# A nanobody against a Paenibacillus NIPSNAP protein

The starting design is a nanobody that sits against a largely helical surface of a NIPSNAP domain-containing protein from Paenibacillus. All structures and binding effects described here are predicted, not measured.

Target sequence: MCKVFVEYTIDQENRLTYLYYMQKIIKQTGLELFEGTDQPGLFIEIWSDVNYTDYESMKIERLNPIKGSVWESFEDMILGGLSKLHIWHFSNPHTE

Starting design: EVQLVESGGGLVQAGGSLRLSCVASGITLRLSKNAWYRQPPGNERDWVATILKSKTEYADSVKGRFTVSRDNAKNTLYLQMNSLEPEDTATYYCWDFLRNIWGQGTLVTVSS

Modelled complex:
């Protein structure tokens, strides 16, 4: 099983707007969203069942949003902009 | 370049079948809700079918006759249309939620 993790910090003034925005995205994608217990404003998206090829496309798209897409506004909401958006692909560890 | 391209439309007799395709370029369809809409001549664009992961939903007017599916390896959305009726005559569009993009449409004409 493979997962993609997307991590960023949302400016406090944008928090409520961001959460309302993300609720629609969550319903229409099935991603899971978490906020840091000891770091308010730090969010992690978890995307399940994403193979490596799709992750590579997703990374490009998140860092270079298509005009009109749901991701376009993220540059303005993320503290430090998209250069502070981090994305990783994880799979189940191999057991020899 | 990012685009959705529909194909497979045409003229078909009532009771017939057609399969529409929507090929996506520059984006991955399976991570998003995808849908088919149709616009009958002189009318508004109406929702037809939606797929999100493995869950599908249909407008009442097409239930049991139309099937939406997605081939993730081909990055293609399909609409299988069976038992076609003249009321199904429309331009059919595919749509991707995450990118808020539409295809150019494919015309389906159902003759009596």
């Amino acid at each position: 099983m493979c997962k993609v993790f997307v991590e960023y910090t949302i400016d406090q003034e944008n928090r409520l707007t961001y959460l309302y925005y993300m609720q629609k995205i969550i319903k229409q994608t099935g991603l899971e969203l978490f906020e840091g217990t000891d770091q308010p404003g730090l969010f992690i998206e978890i995307w399940s069942d994403v193979n490596y090829t799709d992750y590579e496309s997703m990374k490009i798209e998140r860092l270079n949003p298509i005009k009109g897409s749901v991701w376009e506004s993220f540059e303005d909401m993320i503290l430090g902009g998209l250069s502070k958006l981090h994305i990783w692909h994880f799979s189940n560890p191999h057991t020899e | 370049e990012v685009q959705l391209v529909e194909s497979g439309g045409g003229l078909v007799q009532a009771g017939g079948s057609l399969r529409l395709s929507c090929v996506a370029s520059g984006i991955t369809l399976r991570l998003s809700k995808n849908a088919w809409y149709r616009q009958p001549p002189g009318n508004e664009r109406d929702w037809v079918a939606t797929i999100l992961k493995s869950k599908t939903e249909y407008a009442d007017s097409v239930k049991g006759r139309f099937t939406v599916s997605r081939d993730n390896a081909k990055n293609t959305l399909y609409l299988q249309m069976n038992s076609l009726e003249p009321e199904d005559t429309a331009t059919y569009y595919c749509w991707d939620f995450l990118r808020n993009i539409w295809g150019q449409g494919t015309l389906v004409t159902v003759s009596s």

Numbering runs sequentially along each chain, without an antibody scheme. In the binder's CDR1, Thr28 and Arg30 meet target Asp54, while Lys33 hydrogen-bonds to target Gln28. Leu52 of CDR2 rests on target Gln28 and Thr29. In CDR3, Phe97 and Leu98 cover a hydrophobic patch around target Ile25, Val70 and Trp71, and Arg99 forms a salt bridge with target Glu61.

Every mutation is in the binder. Each mutant is made from, and compared with, the best design so far, called the baseline.

## CDR1 and its neighbouring loops

Following mutation of threonine 28 to glycine, predicted affinity is maintained. Without a side chain, the position loses most of its contact with target Asp54, while binder Leu31 gains packing against target Trp47 and Val50. These changes may offset each other, and the baseline stays.

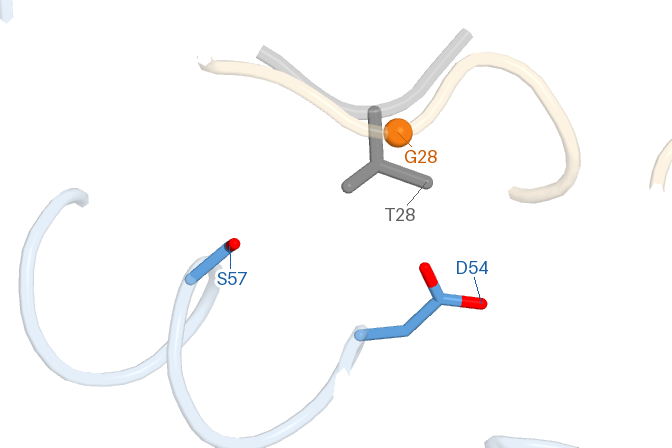
Threonine 28 to glycine beside target Asp54 and Ser57, with the old side chain gray, the new residue orange and the target blue. Each close-up shows one of several predicted models, with close polar atoms joined by dashes; only those that persist from model to model count as bonds in the text.

If the binder takes on threonine 28 to proline, serine 32 to glycine, lysine 33 to threonine and phenylalanine 97 to tryptophan, binding is expected to strengthen. Pro28 reaches target Ser57 as well as Asp54, Thr33 adds hydrogen bonding to the backbone of target Gln28, and binder Leu31 settles against target Val50. Gly32 remains marginal, and Trp97 keeps phenylalanine's partners. No single mutation can claim the credit, and all four enter the baseline.

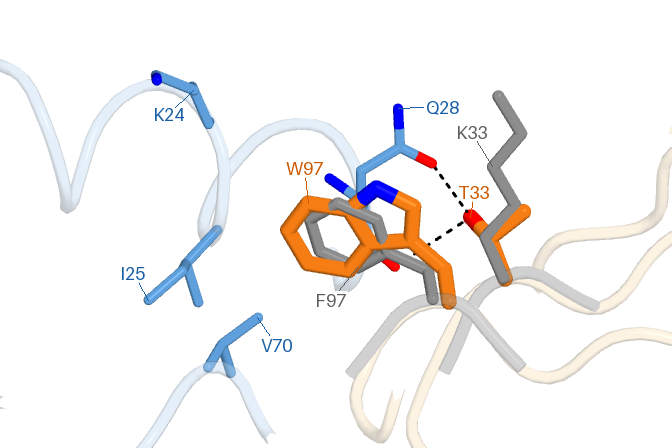
Phenylalanine 97 to tryptophan and lysine 33 to threonine, with target Lys24, Ile25, Gln28 and Val70.

Under glycine 26 to alanine, isoleucine 27 to histidine, leucine 52 to isoleucine and arginine 99 to alanine, modelled affinity holds steady. Ala99 gives up the salt bridge to target Glu61, and Ile52 loses target Thr29. However, binder His27 now hydrogen-bonds to that glutamate, and binder Ala26 and Asn100 to target Ser57 and Gly68 respectively, which may compensate. Nothing is carried forward.

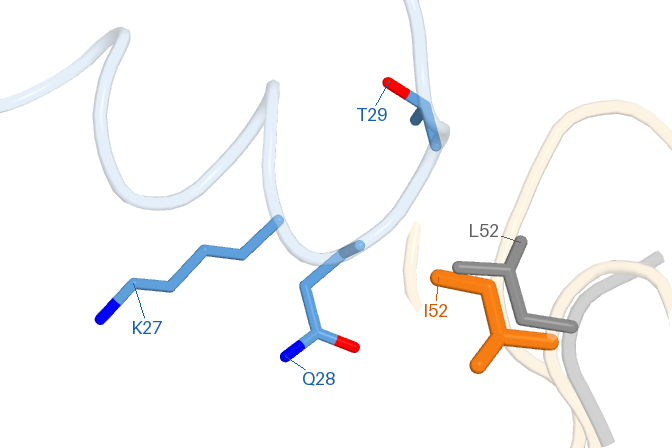
Leucine 52 to isoleucine, with target Lys27, Gln28 and Thr29.

Following arginine 30 to glutamine, leucine 31 to glutamine, lysine 53 to asparagine and tryptophan 97 to tyrosine, predicted affinity decreases sharply. The mutant cannot be placed reliably and is dropped. In the baseline, Leu31 lies against target Val50 and Met58, where polar glutamine may fit poorly, but the four effects cannot be separated.

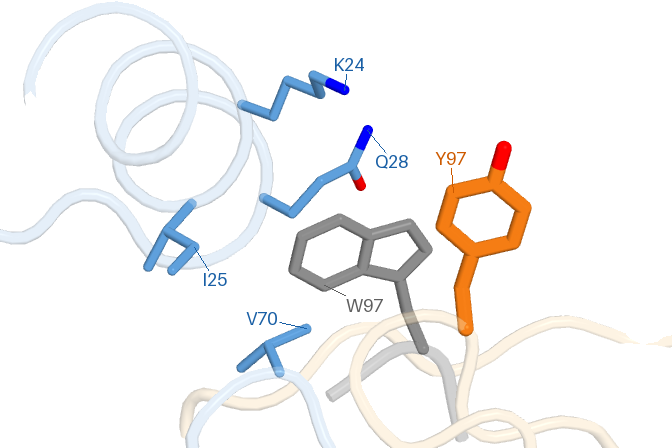
Tryptophan 97 to tyrosine, overlaid on the baseline pose, with target Lys24, Ile25, Gln28 and Val70.

## Around target Gln28

If the binder takes on isoleucine 27 to valine and threonine 33 to isoleucine, its engagement is expected to be severely impaired. Binder position 27 is peripheral either way. Ile33 rests against target Gln28 and Thr29, but all of threonine's hydrogen bonds disappear. Isoleucine is similarly branched but lacks the hydroxyl, making those lost bonds the likelier cause. The baseline stands.

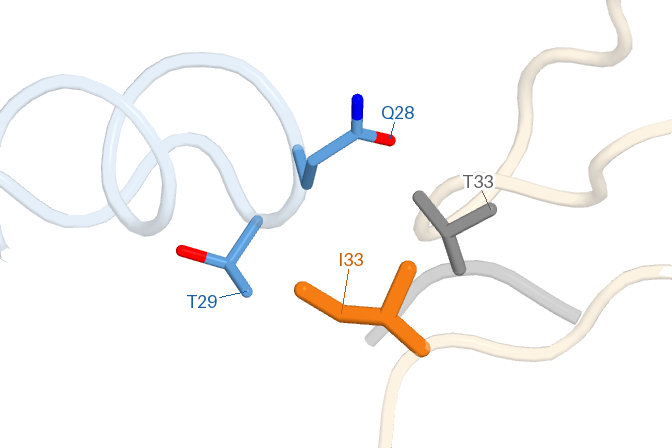
Threonine 33 to isoleucine, with target Gln28 and Thr29.

Under proline 28 to glutamate and threonine 33 to asparagine, computed affinity goes down steeply. No dependable pose emerges, so explanations are tentative: glutamate may repel target Asp54, and asparagine, although polar, may not reproduce threonine's bonding geometry. Neither is kept.

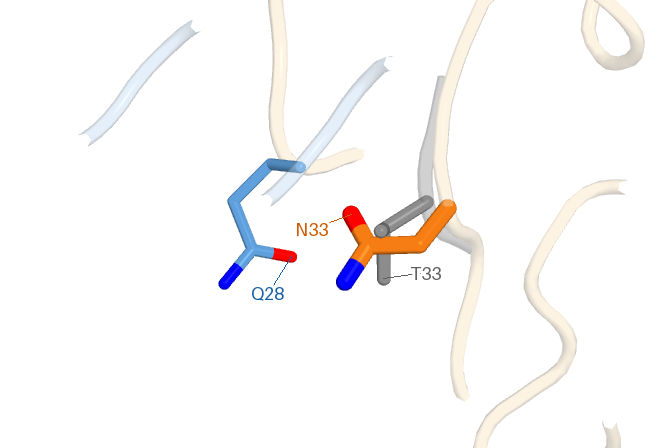
Threonine 33 to asparagine, overlaid on the baseline pose, with target Gln28.

## CDR3 and the edge of CDR2

Following arginine 99 to proline, predicted affinity decreases greatly. Arginine pairs with target Glu61 and leans on target Ser69, whereas the mutant has no clear binding mode. Since alanine is tolerated here alongside other mutations, proline may do more than remove a charge, perhaps distorting the backbone where binder Leu98 bonds to target Val70. Arginine stays.

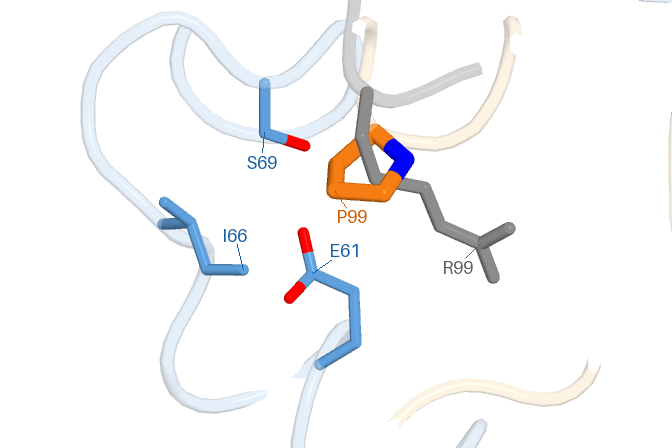
Arginine 99 to proline, with target Glu61, Ile66 and Ser69.

If the binder changes lysine 53 to arginine, its engagement is predicted to be preserved. Lysine only grazes target Thr29 and Gly30, and arginine similarly skims target Thr29, Ser48 and Asp49. Exchanging positive side chains at this edge seems to matter little, and the baseline is unchanged.

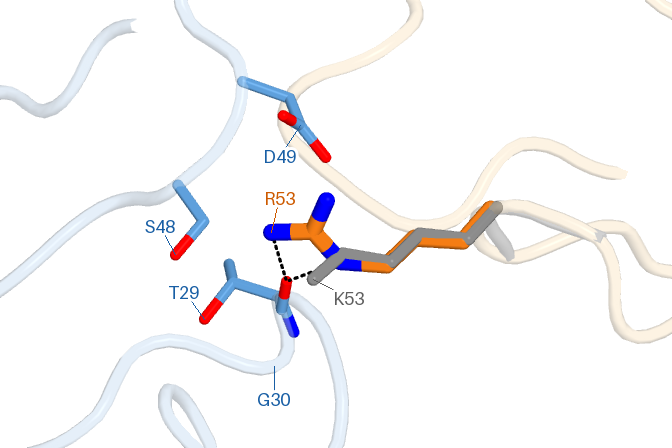
Lysine 53 to arginine, with target Thr29, Gly30, Ser48 and Asp49.

Under arginine 99 to lysine, modelled affinity goes down sharply. The salt bridge to target Glu61 survives, but binder Pro28, Thr33 and Leu98 lose packing against target Ser57, Gln28 and Thr29 respectively. The shorter lysine may shift the binder as it reaches for the glutamate, a pull alanine would not exert. Arginine is retained.

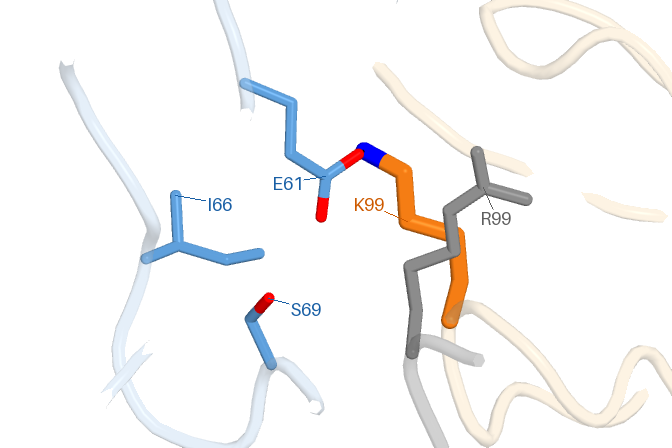
Arginine 99 to lysine, with target Glu61, Ile66 and Ser69.

Following proline 28 to leucine and leucine 98 to glutamine, computed affinity decreases greatly. Binder Leu28 misses target Ser57, and binder Leu31 leaves target Val50. Gln98 keeps the backbone bond to target Val70 and even adds a hydrogen bond to target Trp71. Burying an amide may cost more than that bond returns, though either mutation could be responsible. Both are discarded.

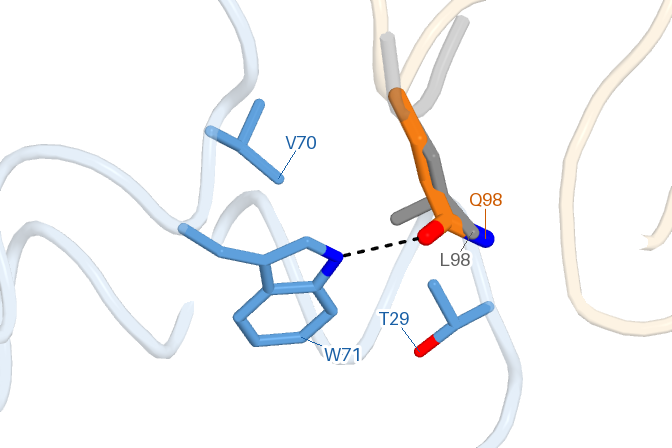
Leucine 98 to glutamine, with target Thr29, Val70 and Trp71.

## Along CDR1

If the binder changes glycine 32 to arginine, binding is expected to be greatly impaired. Glycine sits just within reach of target Gln28 and Thr29, and the mutant has no trustworthy pose. The starting design accommodates serine here, so arginine's bulk or charge may disturb the neighbouring bonds of binder Thr33. Glycine remains.

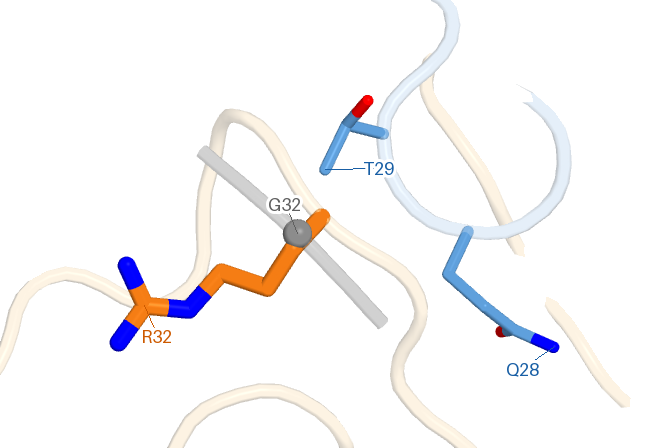
Glycine 32 to arginine, with target Gln28 and Thr29.

Under glycine 26 to glutamate, predicted affinity holds steady. Glycine makes no lasting contact, and glutamate merely brushes target Ser57, probably leaving its charge in solvent. The mutation is not adopted.

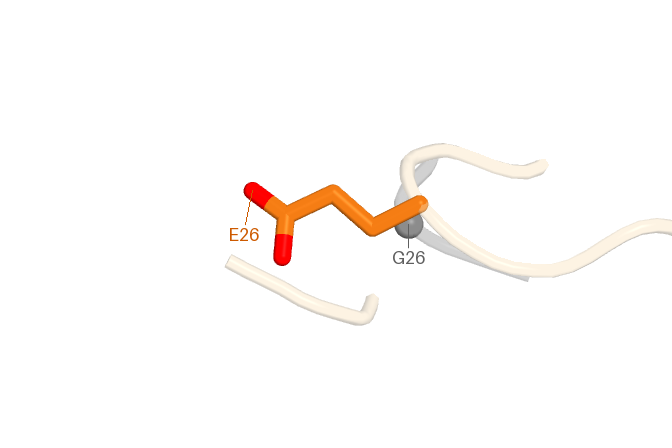
Glycine 26 to glutamate, with no target residue near enough to draw.

Following arginine 30 to valine, modelled affinity increases. Arginine forms a salt bridge with target Asp54 and a hydrogen bond to the backbone of target Asp49, while valine hardly reaches Asp54. The contacts do not explain the gain, although exposed salt bridges often repay little of the cost of ordering a long side chain. Val30 joins the baseline.

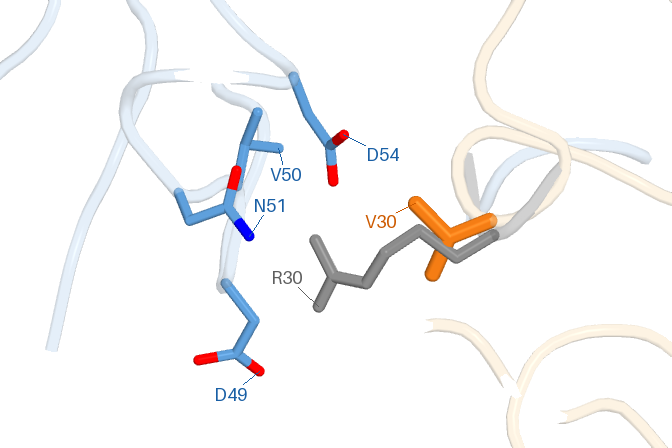
Arginine 30 to valine, with target Asp49, Val50, Asn51 and Asp54.

## The hydrophobic patch and its surroundings

If the binder takes on valine 30 to glycine and tryptophan 97 to phenylalanine, its engagement is predicted to be enhanced. Binder Gly30 has no stable contact, and Phe97 keeps target Ile25, Gln28 and Val70 while releasing Lys24. The smaller ring appears sufficient, but the contacts offer no clear reason for the improvement. Both mutations pass into the baseline.

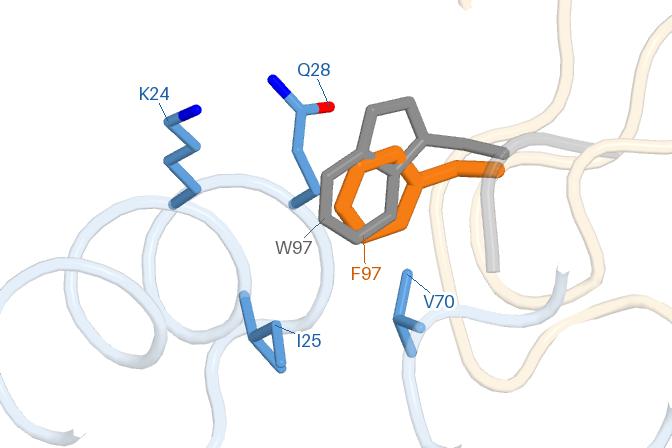
Tryptophan 97 to phenylalanine, with target Lys24, Ile25, Gln28 and Val70.

Under proline 28 to threonine, glycine 32 to serine, threonine 33 to lysine and arginine 99 to lysine, computed affinity goes down steeply. Thr28 loosens from target Asp54 and Ser57, and Lys33 loses some bonding to the backbone of target Gln28. Lys99 still pairs with target Glu61, but its earlier result alone suggests that it contributes to the loss. The baseline holds.

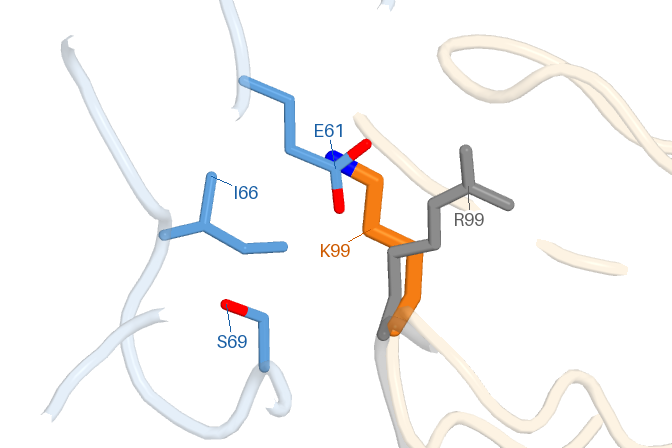
Arginine 99 to lysine, with target Glu61, Ile66 and Ser69.

Following proline 28 to threonine and leucine 52 to glutamine, predicted affinity decreases. Gln52 preserves leucine's packing partners and adds a hydrogen bond to the backbone of target Lys27, while Thr28 again scarcely meets target Asp54 and Ser57. Losing proline's fit, introducing a polar side chain, or both may outweigh the new bond. Neither is retained.

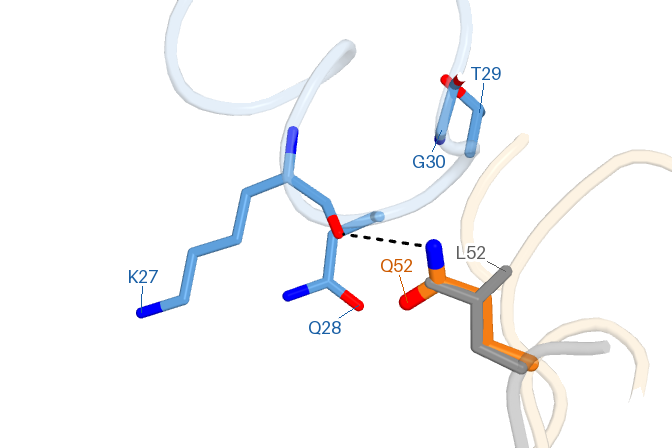
Leucine 52 to glutamine, with target Lys27, Gln28, Thr29 and Gly30.

If the binder takes on glycine 32 to serine, lysine 53 to tyrosine, phenylalanine 97 to methionine and leucine 98 to methionine, binding is expected to be severely impaired. The mutant's placement is too uncertain to read contacts. Flexible methionines may cover the hydrophobic patch less well than phenylalanine and leucine, but no mutation is isolated. The baseline stays.

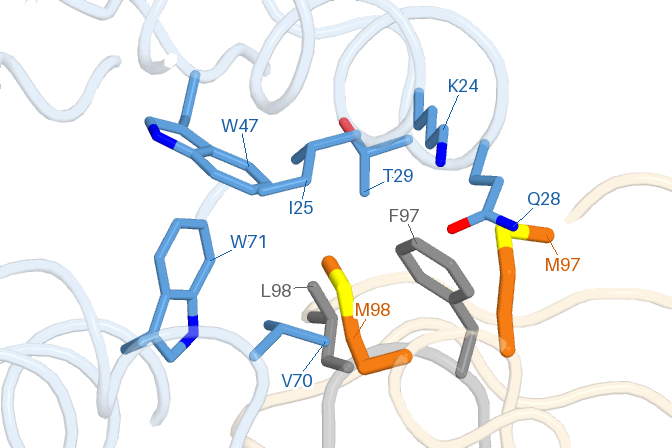
Phenylalanine 97 and leucine 98 to methionine, with target residues including Ile25, Gln28, Val70 and Trp71.

## The whole interface

The best design is the mutant that introduces Gly30 and restores Phe97 in the binder. It differs from the start by Pro28, Gly30, Gly32 and Thr33, has a confidently modelled interface, and is predicted to bind far better.

Final design: EVQLVESGGGLVQAGGSLRLSCVASGIPLGLGTNAWYRQPPGNERDWVATILKSKTEYADSVKGRFTVSRDNAKNTLYLQMNSLEPEDTATYYCWDFLRNIWGQGTLVTVSS

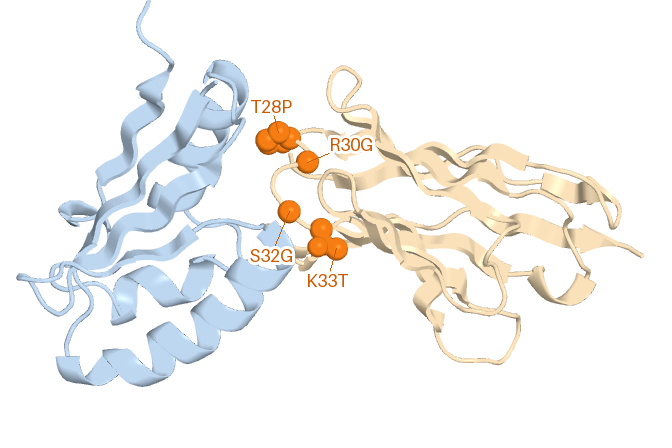
The final complex, with the target pale blue, the binder pale orange and side chains that differ from the start as orange spheres.

The predictions favor a compact CDR1: threonine at binder position 33 to hydrogen-bond with target Gln28, proline at 28 against target Asp54 and Ser57, leucine at 31 on target Val50, and small residues at 30 and 32. They also favor nonpolar packing, with binder Leu52 on target Gln28 and Thr29, phenylalanine or tryptophan at 97 over target Ile25 and Val70, and Leu98 against target Trp71, its backbone bonded to target Val70. Binder Arg99 is the preferred partner for target Glu61. Many of these preferences rest on combined mutations, while binder positions 26 and 53 appear more permissive.

The clearest things to avoid in the binder are arginine at 32 and proline or lysine at 99. Less directly, the predictions disfavor isoleucine or asparagine at 33 and glutamine in place of the interface leucines, even where it offers an extra hydrogen bond.